What is the target here? It is a VOC domain-containing protein, from a superfamily made up largely of metal-dependent enzymes, and the chain shown may be only one domain of it.

Target sequence: MPFAPCLSVQDTAASIAFYKKLGFDVDSSTASPGDDIHMLTYQGGFCGMLYSNADLKKWLPVLADVPIGFAGMFYLAVDNFDAAHDHIAEHAEIVKDTGTDHTGQRMFYFRDPDGYVVGINDNAALQASDLGKYT

Where does the binder sit? It covers a face of target strands carrying greasy residues (I37, M39, F46, M49, Y51) and acids (D25, D27). Around them lie W59 on a helix, the chain start M1 to A4, and loops at S29 to S32, D35 and Q43 to G44.

What is the binder? It is a 94-residue minibinder that meets the target with two helices. At the start, binder R26 pairs with the target's D27 and binder K43 with D35, while L47 sits among the greasy strand residues.

Starting design: HRRLTRAERRRRARQRRYMRIYRKVRRKMKRKIKRHDFKGEEKPLALNKVMQKYNRLQRRYPDNERRTLREINAYIDEVFAAIVALRRRRERRQ

How is any of this known? Both the structures and the outcomes below are computer predictions; nothing has been measured. Each step is compared with the reference, the best design so far, which at first is the starting design.

## Step 1: positions 15 and 55

Which direction does the predicted affinity for the target move with Q15H and N55F together, that is Q15→H and N55→F? Sharply downward, so the reference stays. In the reference, N55 on helix 2 hydrogen-bonds to the backbone of the target's F46 and rests on that residue, while Q15 on helix 1 only grazes Q43 and G44. With both replacements, the model finds no dependable placement. Phenylalanine cannot make N55's side-chain hydrogen bond, which may contribute, but the two changes are not separated.

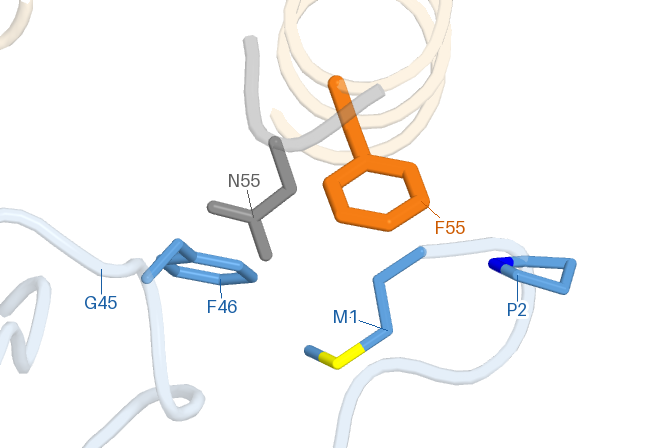
N55→F beside the target's M1, P2, G45 and F46, with the old side chain gray, the new one orange and the target's residues blue. These views use one predicted model apiece and draw its polar contacts as dashes; the text follows the consensus of the predictions, so the two can differ.

## Step 2: position 47

Is the L47→Y variant predicted to be the better binder here? No, predicted far worse, and the reference is kept. L47, on helix 2, nestles against the target's T30, I37, M39 and M49. With tyrosine there, no trustworthy pose emerges. A likely reason is size: tyrosine is bulkier than leucine and may not fit the same space.

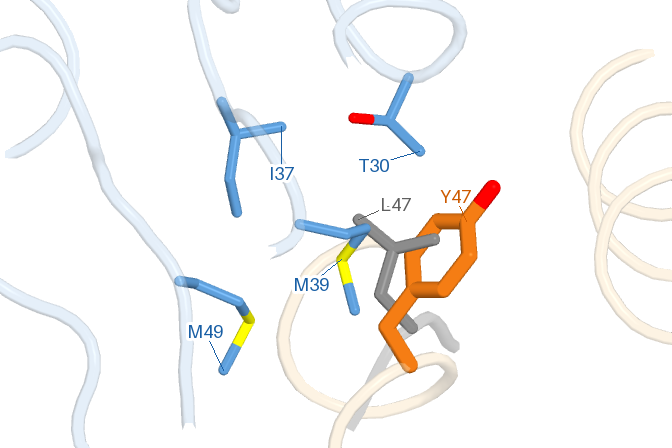
L47→Y beside the target's T30, I37, M39 and M49.

## Step 3: position 52

Is the predicted binding lower or higher after Q52→K? Neither; it is essentially the same, and the reference does not change. Q52, on helix 2, hydrogen-bonds to the backbone of the target's P2 and lies against that residue. Lysine does both and also reaches A4. Both side chains are polar and long enough for this contact, which probably explains the small effect.

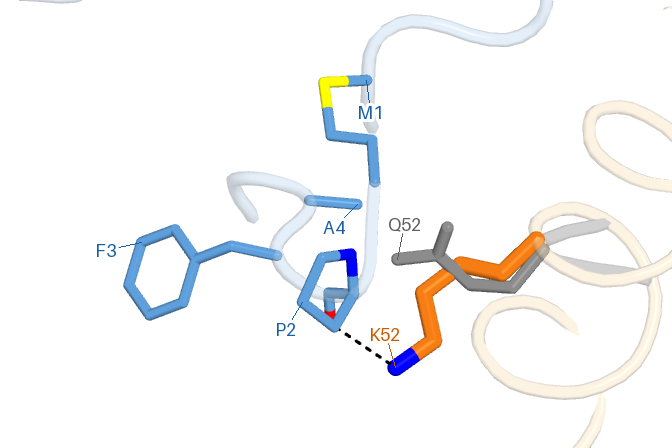
Q52→K beside the target's M1, P2, F3 and A4.

## Step 4: positions 33 and 52

Would a variant with both I33→P and Q52→S be a stronger or a weaker candidate for binding the target? Much weaker, by prediction, so the reference stands. I33, on helix 1, leans on the target's T30, and Q52 holds P2 as before. Neither contact can be placed with confidence in the variant. Proline tends to disrupt helices, so it is a plausible culprit, though the pair was tried only together.

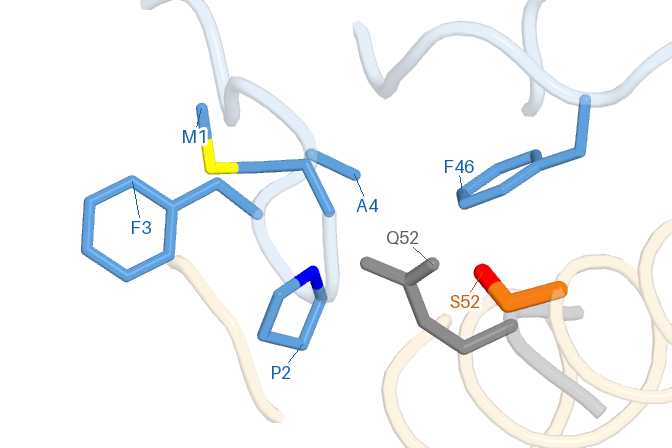
Q52→S, laid onto the earlier design's pose, beside the target's M1, P2, F3, A4 and F46.

## Step 5: positions 18 and 58

How do Y18→Q and Q58→L, made together, change affinity for the target? They probably leave it about unchanged, and neither is carried forward. In this reference Y18, on helix 1, only brushes the target's Q43 and G44, and so does its glutamine substitute. Q58, on helix 2, has no lasting contact; leucine merely skims G44. With so little touching before or after, a small effect is unsurprising.

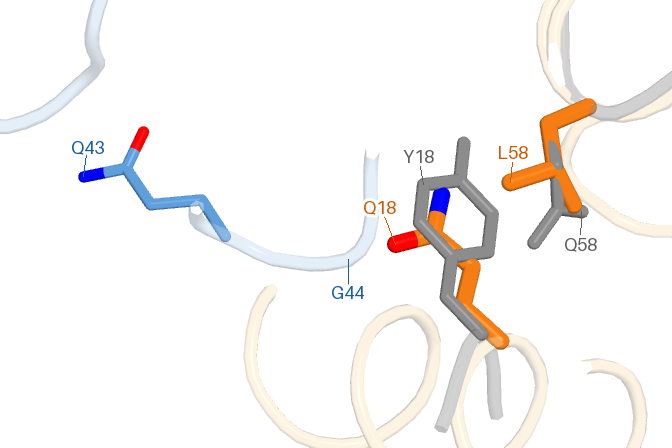
Y18→Q and Q58→L beside the target's Q43 and G44.

## Step 6: position 33

Which direction does the predicted affinity move with I33→M? Downward, and the reference remains. The isoleucine on helix 1 rests against the target's T30; with methionine, the model offers no reliable pose. Methionine is longer and more flexible than isoleucine, which may suit this spot less well, but one contact is thin evidence for the result.

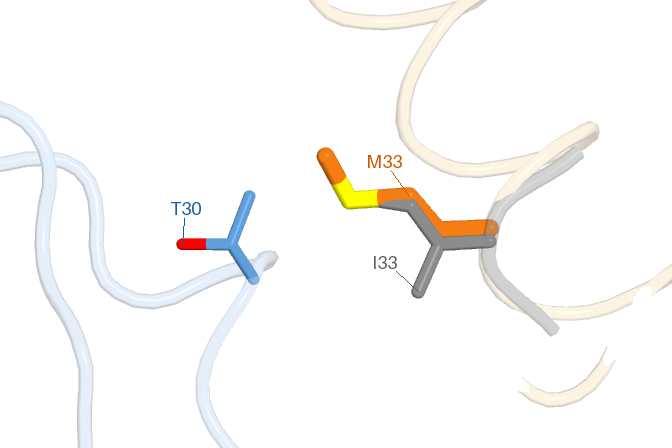
I33→M beside the target's T30.

## Step 7: position 41

Is the E41→F variant predicted to be the better binder? No, predicted worse, so E41 stays in the reference. Both glutamate and phenylalanine, at the start of helix 2, lie against the target's W59. Elsewhere, binder P44 loses W59 and Y51, and R26 loses S29, while Q58 gains a hydrogen bond to the backbone of G44. Perhaps the bulky ring takes room that P44 was using.

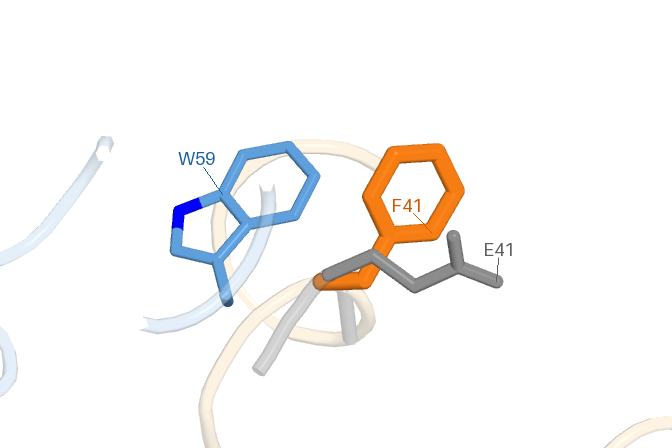
E41→F beside the target's W59.

## Step 8: position 54

Is the predicted binding lower or higher after Y54→Q? Higher, and this variant becomes the new reference. Y54, on helix 2, hydrogen-bonds to the backbone of the target's G44; glutamine has no lasting contact. The gains appear on helix 1, where R11 reaches D79, Q15 meets G44 and Y18 meets G45. Yet R26 leaves S29, M29 leaves M39 and I33 leaves T30. This exchange of contacts does not clearly explain the improvement.

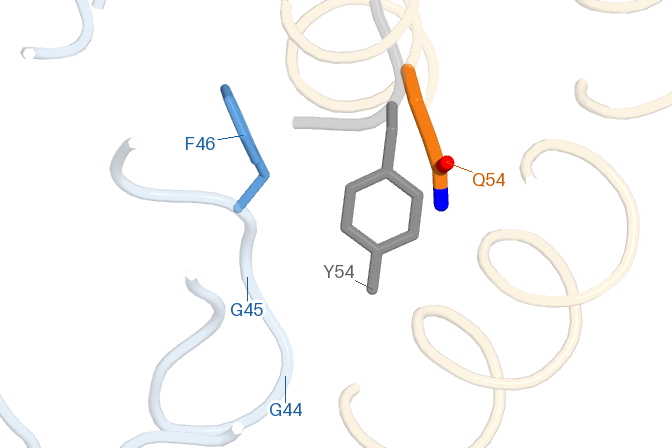
Y54→Q beside the target's G44, G45 and F46.

## Step 9: positions 18 and 44

Would a variant with Y18→A and P44→V be a stronger or a weaker candidate? Weaker, it is predicted, and the reference from step 8 stays. There, Y18 lies on the target's G44 and G45 and hydrogen-bonds to the backbone of F46; alanine keeps only G44. P44 touches I37, Y51 and W59; valine keeps only Y51. Binder Y22 also loses D27, although R26 gains a salt bridge with D25. Alanine's small, nonpolar side chain cannot replace tyrosine's reach, but the share due to each replacement is unknown.

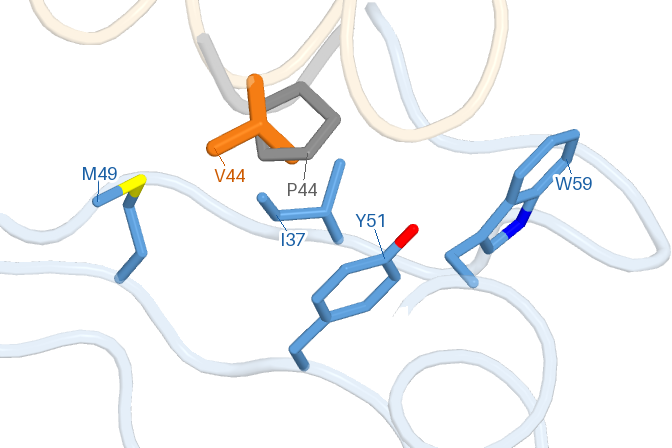
P44→V beside the target's I37, M49, Y51 and W59.

## Step 10: positions 19 and 22

How do M19→Y and Y22→F together change affinity for the target? They probably raise it, and both enter the new reference. On helix 1, M19 touches only the target's G44. Tyrosine there reaches D25, T41 and G44, with hydrogen bonds to T41 and to the backbone of G44. At position 22, phenylalanine gives up the hydrogen bond to D27 but still rests on D27 and M39. Tyrosine's combination of ring and hydroxyl may account for the gains at position 19, though the pair is not separated.

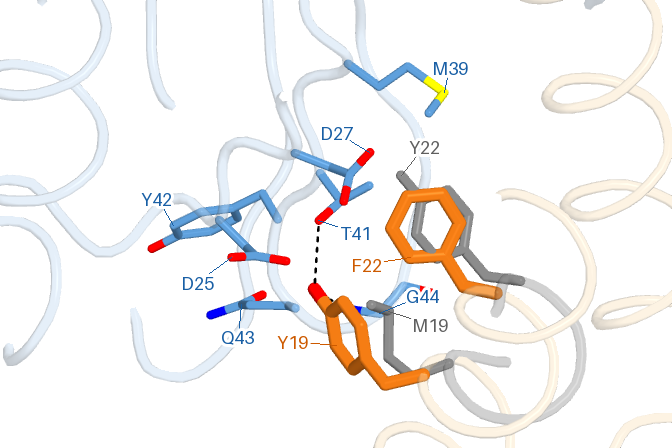
M19→Y and Y22→F beside the target's D25, D27, M39, T41, Y42, Q43 and G44.

## Step 11: positions 18 and 47

Which direction does predicted affinity move with Y18→G and L47→I? Downward, so the reference from step 10 holds. Isoleucine keeps all of L47's target contacts and adds F46. Glycine, in contrast, loses Y18's contacts with G44, G45 and F46, and neighboring binder Y19 loses T41 and its hydrogen bond to G44. Since glycine has no side chain to offer, position 18 is the likelier source of the drop, though this remains an inference.

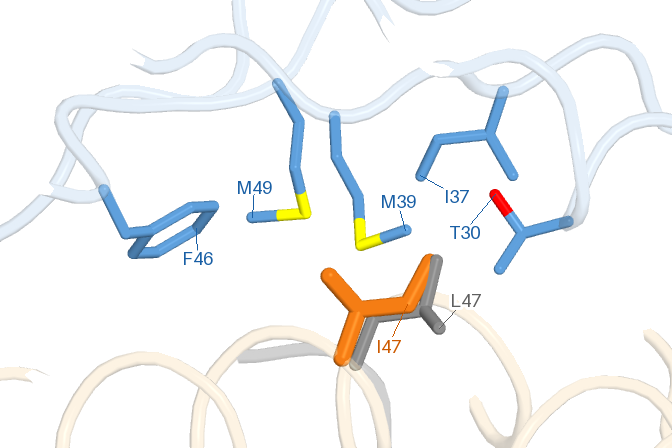
L47→I beside the target's T30, I37, M39, F46 and M49.

## Step 12: positions 29 and 40

Is the variant with M29→I and G40→I predicted to be the better binder? No, predicted far worse, and the reference is unchanged. M29, on helix 1, rests on the target's M39, while G40, in the loop between the helices, lies close to Y51 and W59 with little real contact. The variant has no pose worth trusting. A bulky isoleucine may be poorly tolerated where glycine was, but M29→I could also be responsible.

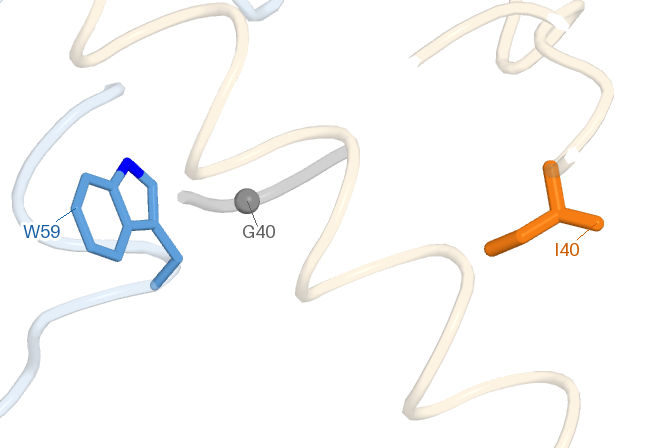
G40→I, laid onto the earlier design's pose, beside the target's W59.

## Step 13: positions 38 and 52

Is predicted binding lower or higher after F38→H and Q52→I? Much lower, and the reference stays put. F38, in the binder's loop, has only a faint contact with the target's D35. Q52 hydrogen-bonds to the backbone of P2 and lies on P2 and F46. The model cannot place the variant confidently, and these contacts alone do not say why.

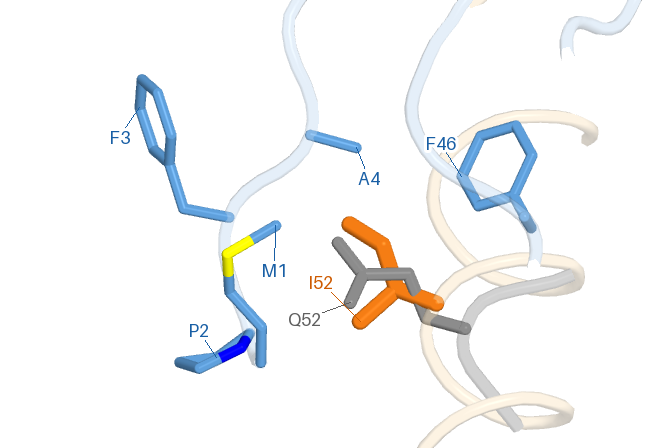
Q52→I beside the target's M1, P2, F3, A4 and F46.

## Step 14: positions 30 and 47

Would a variant with K30→R and L47→F be a stronger or a weaker candidate? Far weaker, by prediction, so neither is kept. K30, on helix 1, sits on the target's S29, and L47 keeps its place among T30, I37, M39 and M49. No firm pose survives the pair. Arginine preserves lysine's positive charge, so the larger ring at 47 is the more natural suspect, in line with step 2, but not a proven one.

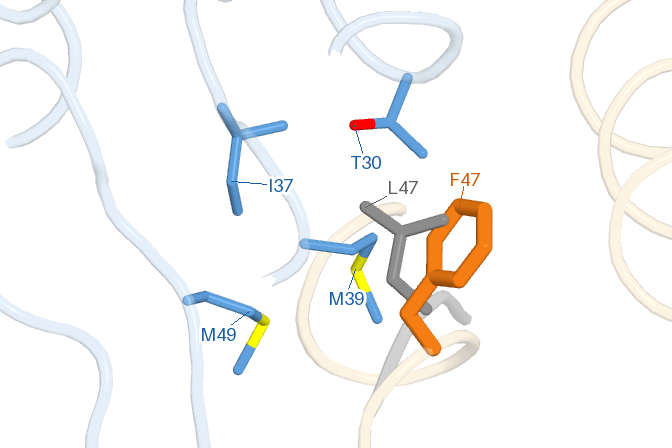
L47→F beside the target's T30, I37, M39 and M49.

## Step 15: positions 48 and 52

How do N48→Q and Q52→L together change affinity for the target? They probably leave it about the same, and the reference is retained. On helix 2, glutamine at 48 still rests on the target's M49, as asparagine does. Leucine at 52 gives up the hydrogen bond and contact with P2, keeps F46 and adds F3. Greasy contact may be making up for the lost polar one.

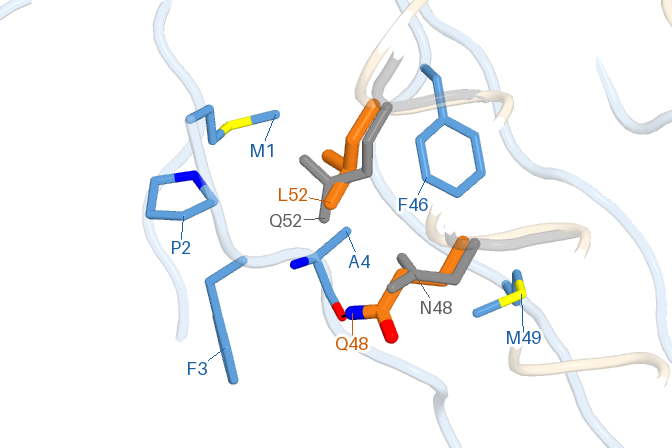
Q52→L and N48→Q beside the target's M1, P2, F3, A4, F46 and M49.

## Step 16: position 52

Which direction does predicted affinity move with Q52→I alone? Nowhere much; it stays about level, and the reference keeps Q52. Isoleucine loses the hydrogen bond to the backbone of the target's P2 but still lies on P2 and F46 and adds A4. Greasy contact again seems an adequate substitute. This also suggests that the steep fall in step 13 came from F38→H, or from the combination, rather than from isoleucine at 52 alone.

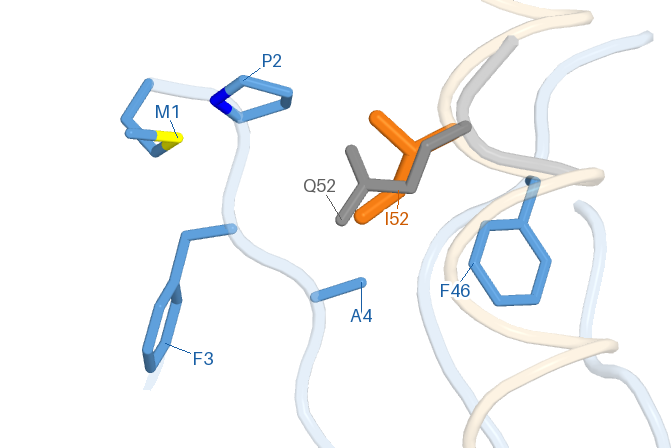
Q52→I beside the target's M1, P2, F3, A4 and F46.

## Which design finishes as the best?

It is the step 10 variant, which carries Y54→Q, M19→Y and Y22→F. It is predicted to bind far better than the starting design, with a confidently modelled interface.

Final design: HRRLTRAERRRRARQRRYYRIFRKVRRKMKRKIKRHDFKGEEKPLALNKVMQKQNRLQRRYPDNERRTLREINAYIDEVFAAIVALRRRRERRQ

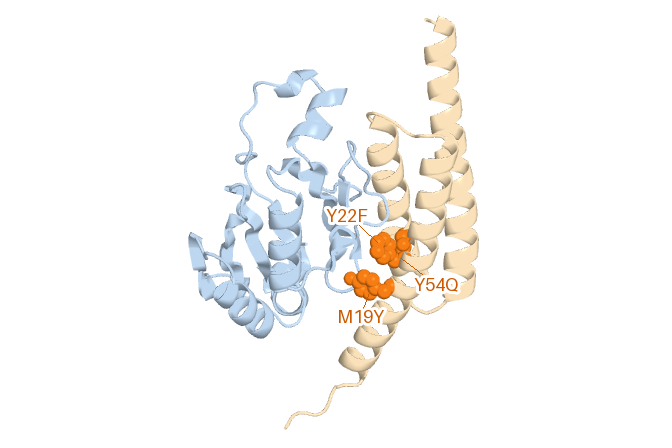
The whole final complex, with the target pale blue, the binder pale orange and the side chains that differ from the start shown as orange spheres.

## What does this target want from a binder?

Which positions carry the interface? The predictions favor a compact greasy side chain at 47, against the target's T30, I37, M39 and M49. Leucine serves, and isoleucine keeps the contacts, whereas tyrosine alone, and phenylalanine alongside another change, fare far worse. Isoleucine at 33 is favored over methionine.

What suits the G44 to F46 stretch? Tyrosine at 18 and 19 is favored, joining ring contact to hydrogen bonds. Position 18 tolerated glutamine while it barely met the target; once it was engaged, alanine and glycine came with losses, each beside a second change. N55 also holds the backbone of F46, and its only replacement, phenylalanine, failed in a pair.

What about charge? R26 pairs with the target's D27 and K43 with D35. Neither was varied, so keeping these positive side chains is sensible but untested.

Where is there freedom? Position 52 accepts glutamine, lysine, leucine or isoleucine at little predicted cost. At 54, glutamine is favored over tyrosine, for reasons the contacts leave unclear.

What is best avoided? The predictions disfavor phenylalanine at 41. They also give reason for caution over proline at 33, isoleucine at 29 or 40, and histidine at 38, although each of those was tried only with a partner.